# Editing a nanobody against a Spo0A C-terminal domain protein

The target is a sporulation initiation factor Spo0A C-terminal domain-containing protein from Clostridia.

Target sequence: MNIVDRIYDALKTLGIRRTYKGYYYVADAVYLVMSDASMLLYISKDLYPKVARMHDTSINCVERNIRTIVSSCWQSEYVKNLELMAGIPLYRKPTSGEFIDILSSYLLVKRA

Starting nanobody, numbered sequentially rather than by an antibody scheme: QVQLQESGGGLVQAGGSLRLSCAASGTIFRILAYGWYRQAPGKERELVAGITSYGTTAYADSVKSRFTISRDNAKNTVYLQMNSLKPEDTAVYYCAAKENDDDDFDYWGQGTQVTVSS

A model of the two together, with the target as the first chain:
């Protein structure tokens, strides 16, 4: 199974549906961070601008729609799966950067 | 409210090693990432290494494989192990921390000088 398919499977495990505008934004963000983790430190300067260019949209659109996905997951029954991916309890809603970090780190560890 | 204090800088010969420490205090449970930056005279401050609250690390290409960032949660301390040092690594090294996803690091230490002689 290739990396992109594994990203989509992880989103499915979190209850994230393709009908969310941010679905492909978060998938691409995770893919990019798996290739270059420094983007987690420069989300507004590096990560989101690159995702926005890939989708011919604004940085604000990318940020808002990813944040919506994070909030939806946090409020859903699938938050337990997010905690399992994180490997630690989540006592507060993760930021969008933390969410991308959790997914990318999980997929890097599980790739064998 | 986070306070950062660096230590461990000094003078070292090329090829040598140093370990920098950054002691963190205050509302550190809110920190999303720590970073080590460096600034040489006449140059812009640049990221050397970063570590997130989930343990993800990132490195500048110029220091990859030579430097290692780590943290000790029990001591609230972040480390930068610097091996195979080069004169080009000479700079003031700063510990930094951020609470938000934006690009700005919110908290900075005073810096510690690292000087690598040829």

Every structure and effect on binding described here comes from computation, not experiment.

Mutant 1. The binder's edits are Thr52 to Ser in CDR2 and Asp101 to Ser in CDR3. Thr52 touches target Leu40 and Asp101; the binder's own Asp101 hydrogen-bonds to target Thr95 and the backbone of Ser96 and Gly97. This mutant is predicted to bind far less avidly than the starting design. Ser52 keeps a hydrogen bond but loses its packing, and Ser101 loses its hydrogen bonds. Both serines may be too small.

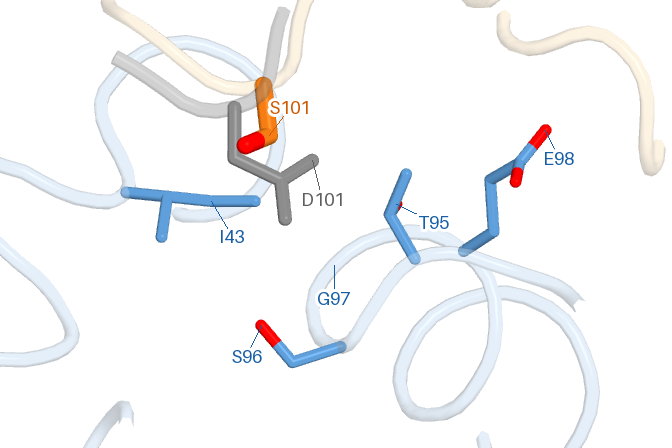
Binder Asp101 to Ser, with the old side chain gray, the new one orange, and target residues including Thr95, Ser96 and Gly97 blue. Each close-up shows one of several predicted models, with close polar atoms joined by dashes; the discussion ignores those that don't recur across predictions.

Mutant 2. CDR2 receives Ser53 to Gly and Tyr54 to Asp. Ser53 grazes target Glu98, while Tyr54 rests against Ile88, Leu90, Glu98, Asp101 and Ile102. The complex is expected to form far less readily. No reliable pose emerges, but a carboxylate plausibly suits this greasy, acid-lined patch poorly.

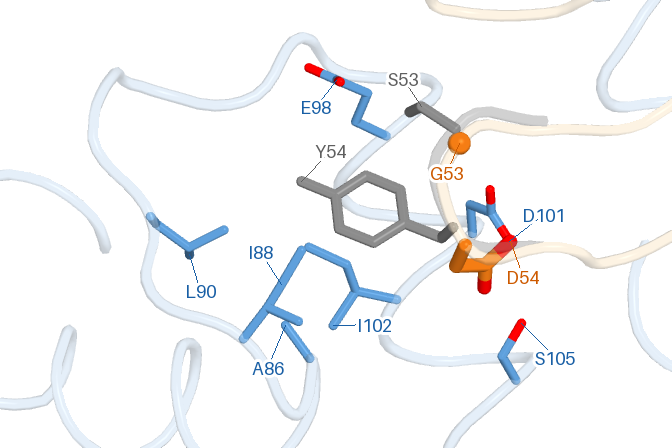
Tyr54 to Asp and Ser53 to Gly, overlaid on the earlier pose near target Ile88, Glu98 and Ile102.

Mutant 3. Tyr54 to Arg replaces the same binder ring, and Asp102 to Arg alters a CDR3 residue that skims target Leu41 and Ser44. Predicted binding is far weaker. Arg54 hydrogen-bonds to the target's Ala86 backbone but leaves Ile88, Leu90 and Glu98, while Arg102 finds no lasting partner. Lost aromatic packing is a likely cause.

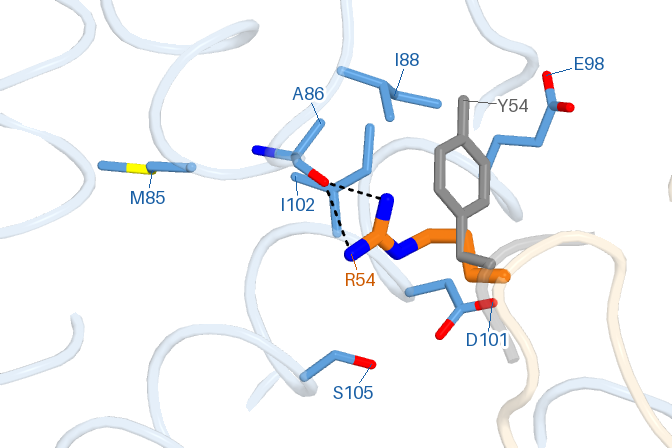
Tyr54 to Arg beside target Ala86, Ile88 and Ile102.

Mutant 4. Tyr54 to Trp enlarges the ring on target Ile88 and Ile102, and Thr57 to Glu changes a CDR2 residue that brushes target Ala37. Given these edits, the binder is expected to bind worse. Trp54 keeps the tyrosine's partners and adds Ala86, while Glu57 stays peripheral, so the contacts do not explain the decline.

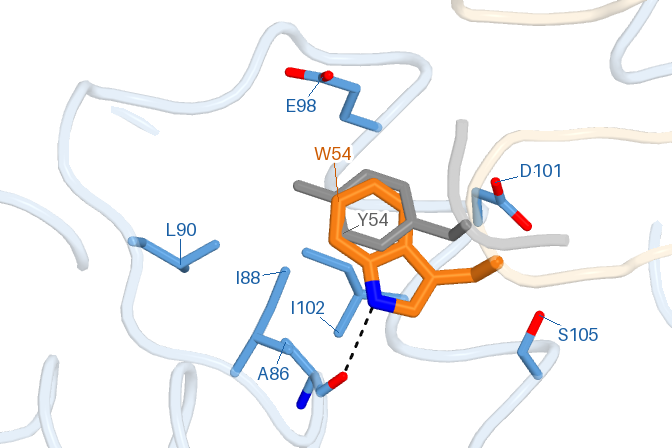
Tyr54 to Trp among target Ala86, Ile88, Leu90 and Ile102.

Mutant 5. The binder takes Thr56 to Ile in CDR2 and Asp103 to Lys in CDR3. Thr56 touches target Leu40 and hydrogen-bonds to Asp101 and Ser105; Asp103 bonds to the target backbone from Ile43 to Lys45. The mutant is predicted to bind more avidly and becomes the current lead. Ile56 lies against target Ala37, Leu40, Ser104 and Ser105, and binder Arg30 gains a salt bridge to target Glu98. These gains may outweigh the backbone bonds that Lys103 forfeits.

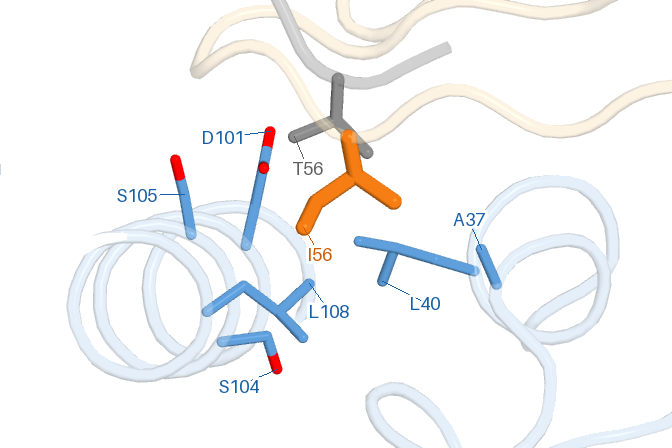
Thr56 to Ile near target Ala37, Leu40, Ser104 and Ser105.

Mutant 6. Arg30 to Glu in CDR1 accompanies Thr52 to Leu. Arg30 pairs with target Glu98 beside Arg92, and Thr52 hydrogen-bonds to target Asp101. The modelled complex forms far less readily than with the current lead. Glu30 disengages, and Leu52 touches target Leu40, Leu41 and Asp101 without the hydrogen bond. Either lost polar link could be responsible.

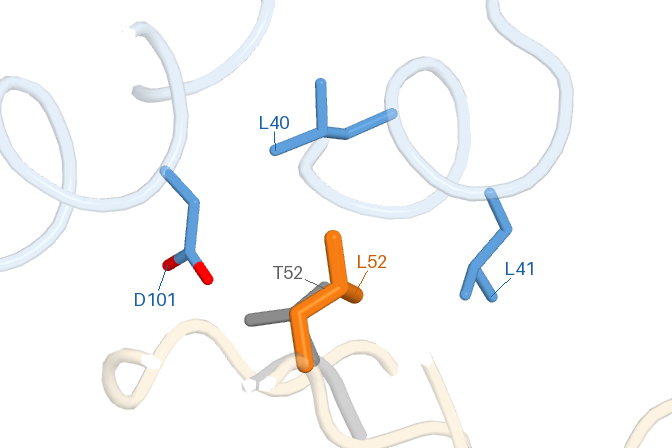
Thr52 to Leu beside target Leu40, Leu41 and Asp101.

Mutant 7. Ile56 to Leu reshapes the binder side chain on target Ala37, Leu40, Ser104 and Ser105, and Lys103 to Asp reverts one that hardly reaches target Ser44. Computed binding is stronger, making this the current lead. Asp103 regains its backbone bonds, a likely benefit, while Leu56 gives up only Leu40. This design differs from the start solely by Thr56 to Leu, so leucine is favored over threonine there.

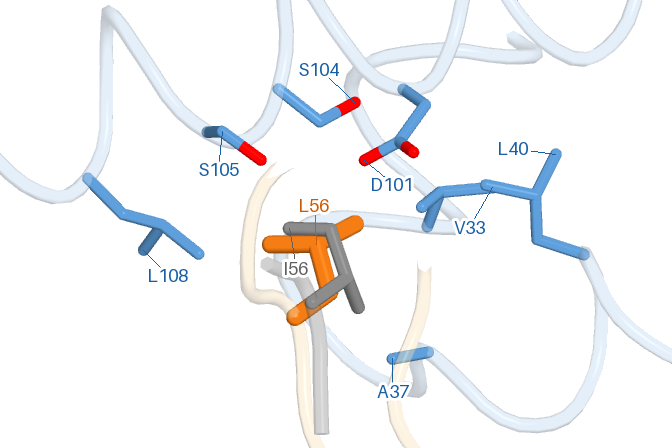
Ile56 to Leu near target Ala37, Ser104 and Ser105.

Mutant 8. CDR2 receives Ser53 to Arg and Leu56 to Phe. Ser53 bonds through its backbone to target Asp101, and Leu56 covers target Ala37, Ser104 and Ser105. With these edits, the binder is predicted to bind far worse. Phe56 reaches further, to target Val33, Leu40 and Leu108, but Arg53 loses the backbone bond and binder Asp101 releases target Ser96. The rigid ring may shift how the binder sits.

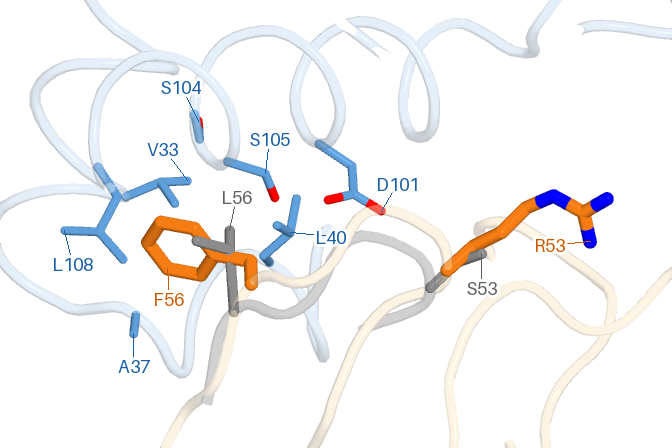
Leu56 to Phe and Ser53 to Arg, with target Val33, Leu40 and Leu108.

Mutant 9. Arg30 to Ser changes the binder's partner for target Glu98, and Leu56 to Ile changes the residue over target Ala37 and Ser105. The mutant is expected to bind far less avidly. The salt bridge disappears, as does framework Tyr37's hydrogen bond to target Tyr42. Ile56 packs as in mutant 5, so losing Arg30 is the likelier cause.

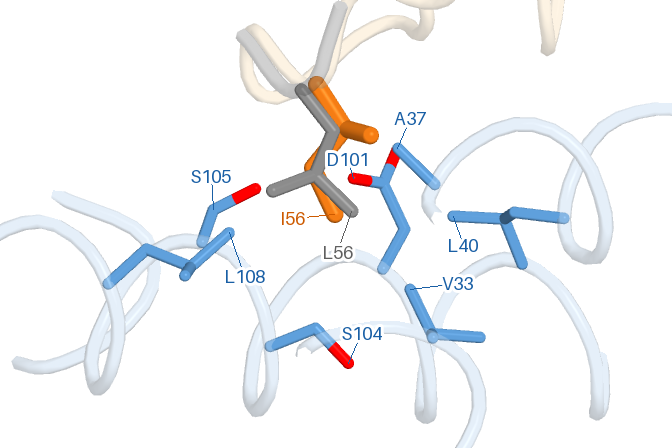
Leu56 to Ile near target Ala37, Leu40 and Ser105.

Mutant 10. CDR3 takes Asp101 to Glu and Asp102 to Gly. The first aspartate bonds to target Thr95, Ser96 and Gly97; the second grazes Leu41 and Ser44. The complex is predicted to form less readily. Glu101 holds Thr95 and Gly97 but misses Ser96. Its extra length may fit poorly, or glycine may loosen the loop.

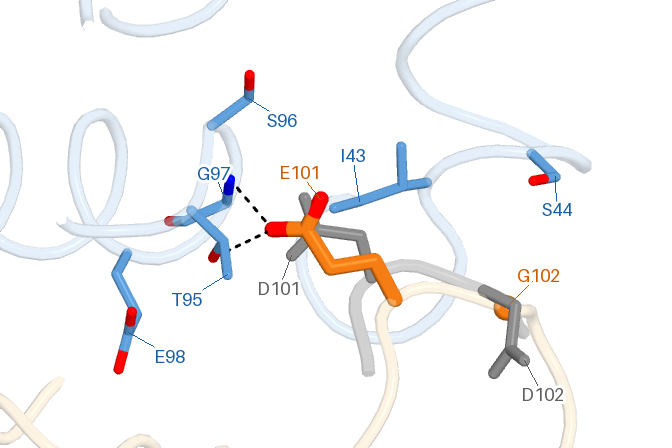
Binder Asp101 to Glu and Asp102 to Gly, with target Thr95, Ser96 and Gly97.

Mutant 11. The CDR2 edits are Gly55 to Asn and Thr57 to Tyr. Gly55 lies at the edge of target Asp101 and Ser105, and Thr57 brushes target Ala37. Predicted binding is about the same, and the current lead stays. Both new side chains remain marginal, which probably explains the tolerance.

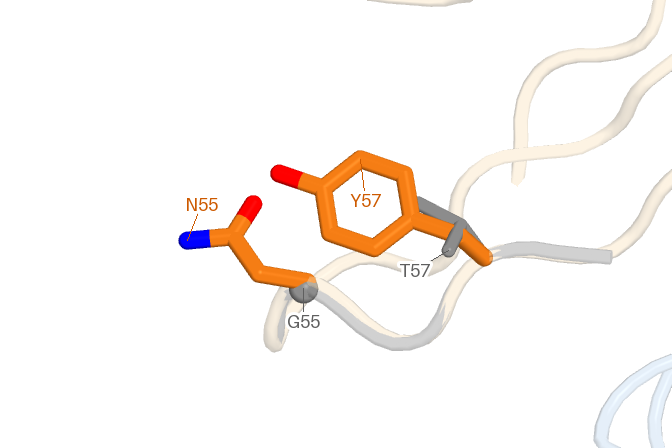
Gly55 to Asn and Thr57 to Tyr, with no target residue near enough to draw.

Mutant 12. Ser53 to Lys joins Thr57 to Leu in CDR2. Ser53 offers only its backbone bond to target Asp101, and Thr57 scarcely meets target Ala37. Given these edits, the binder is expected to bind better, and it becomes the current lead. Lys53 keeps that bond and adds a salt bridge to target Glu98, against which binder Tyr54 also settles. Leu57 stays peripheral, so the charge pair is the likelier contributor, though neither edit is tested alone.

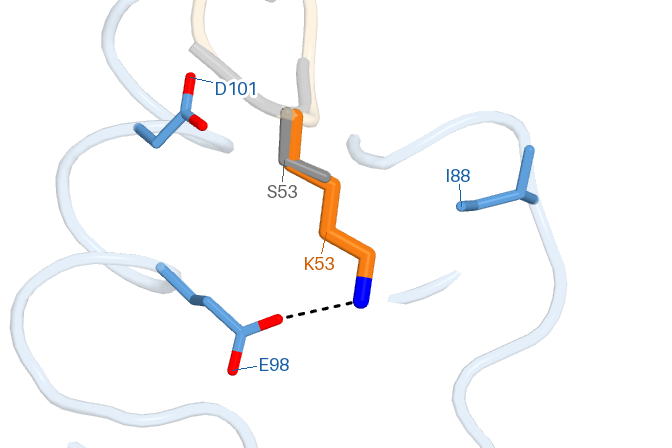
Ser53 to Lys beside target Ile88, Glu98 and Asp101.

Mutant 13. CDR3 receives Asp102 to Val and Asp103 to Tyr. Asp102 makes only glancing contacts, whereas Asp103 bonds to the target backbone from Ile43 to Lys45. The mutant is predicted to bind less avidly. Val102 grazes target Ser44, and Tyr103 has no stable contact. The lost bonds probably matter, with no offsetting gain like that in mutant 5.

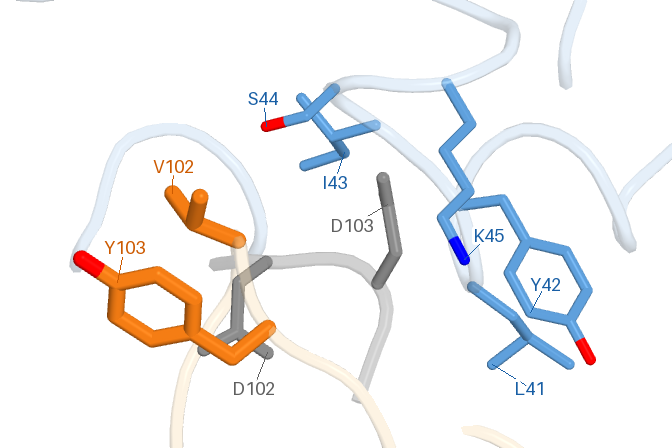
Asp103 to Tyr and Asp102 to Val, with target Leu41 through Lys45.

Mutant 14. Leu32 to Glu in CDR1 comes with Tyr54 to His. Both old residues touch target Glu98, and Tyr54 also covers Ala86, Ile88, Asp101 and Ile102. The modelled complex forms less readily. Glu32 hydrogen-bonds to target Thr95 but sits near Glu98; His54 bonds to Glu98 but loses Ala86. Charge repulsion and the smaller ring may each contribute.

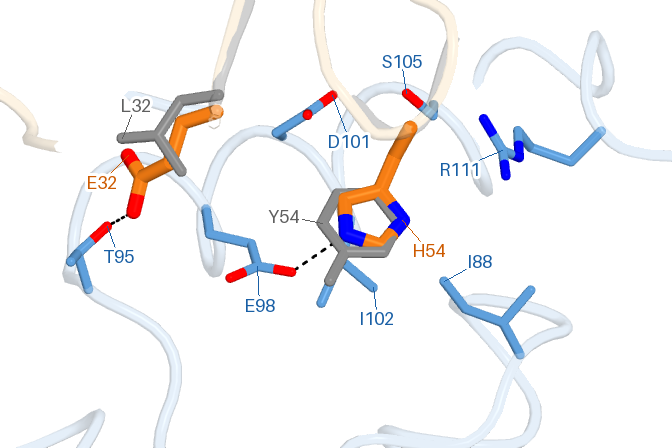
Tyr54 to His and Leu32 to Glu, with target Ile88, Thr95 and Glu98.

Mutant 15. CDR2 takes Lys53 to Arg and Leu56 to Arg. Lys53 pairs with target Glu98, and Leu56 rests on target Ala37, Asp101, Ser104 and Ser105. Computed binding is about the same, so the current lead is kept. Arg53 preserves the salt bridge, while Arg56 lies along the target surface and hydrogen-bonds to Ser104 and the Val33 backbone, apparently compensating for the leucine.

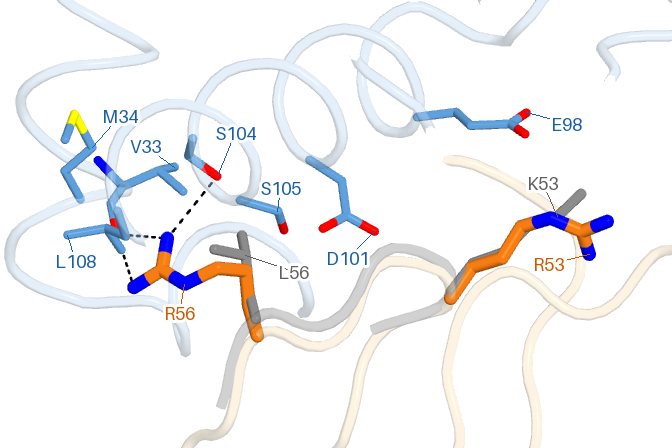
Leu56 to Arg and Lys53 to Arg, with target Val33, Glu98 and Ser104.

Mutant 16. Phe29 to Tyr alters a CDR1 residue with no lasting target contact, and Thr52 to Glu replaces a hydrogen-bond partner of target Asp101. With these edits, the binder is predicted to bind far worse. Tyr29 remains unengaged, while Glu52 loses the bond and brings a negative charge beside that aspartate, making repulsion a likely cause.

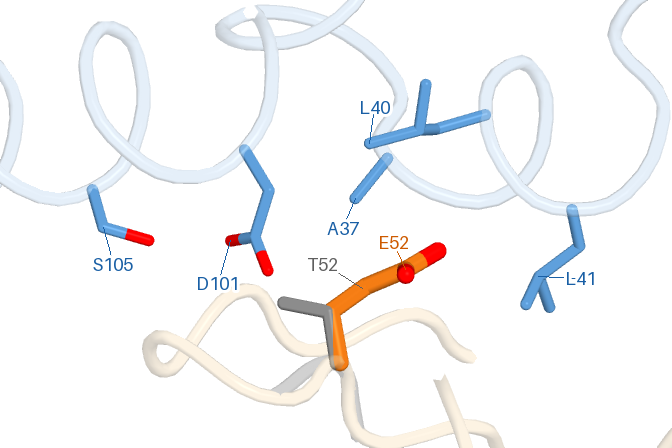
Thr52 to Glu near target Leu40 and Asp101.

The best design is mutant 12, which carries Ser53 to Lys, Thr56 to Leu and Thr57 to Leu. Its interface is confidently modelled, and its predicted binding is far stronger than the starting design's.

Final sequence: QVQLQESGGGLVQAGGSLRLSCAASGTIFRILAYGWYRQAPGKERELVAGITKYGLLAYADSVKSRFTISRDNAKNTVYLQMNSLKPEDTAVYYCAAKENDDDDFDYWGQGTQVTVSS

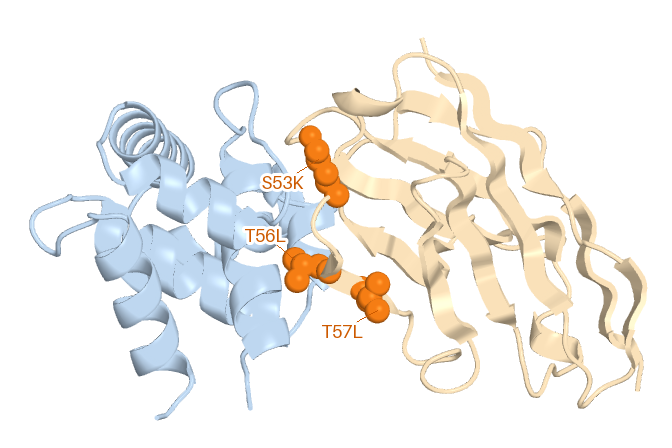
The final complex, with the target pale blue, the binder pale orange and side chains that differ from the start as orange spheres.

Because the edits come in pairs, most single-position preferences are inferences. Around target Glu98 and Asp101, the predictions favor a binder with Arg30, a positive side chain at 53 and the small, hydrogen-bonding Thr52. They favor Tyr54 against target Ile88 and Ile102, and leucine at 56 over target Ala37 and Ser105, where flexible arginine also appears tolerated.

In CDR3, they favor Asp101 and Asp103 for holding the target backbone, while framework Tyr37 and Leu47 meet target Tyr42. Binder positions 55 and 57 look more permissive. The predictions disfavor designs with acidic residues at 30, 32, 52 or 54, phenylalanine at 56, or any tested replacement of Thr52 or Tyr54.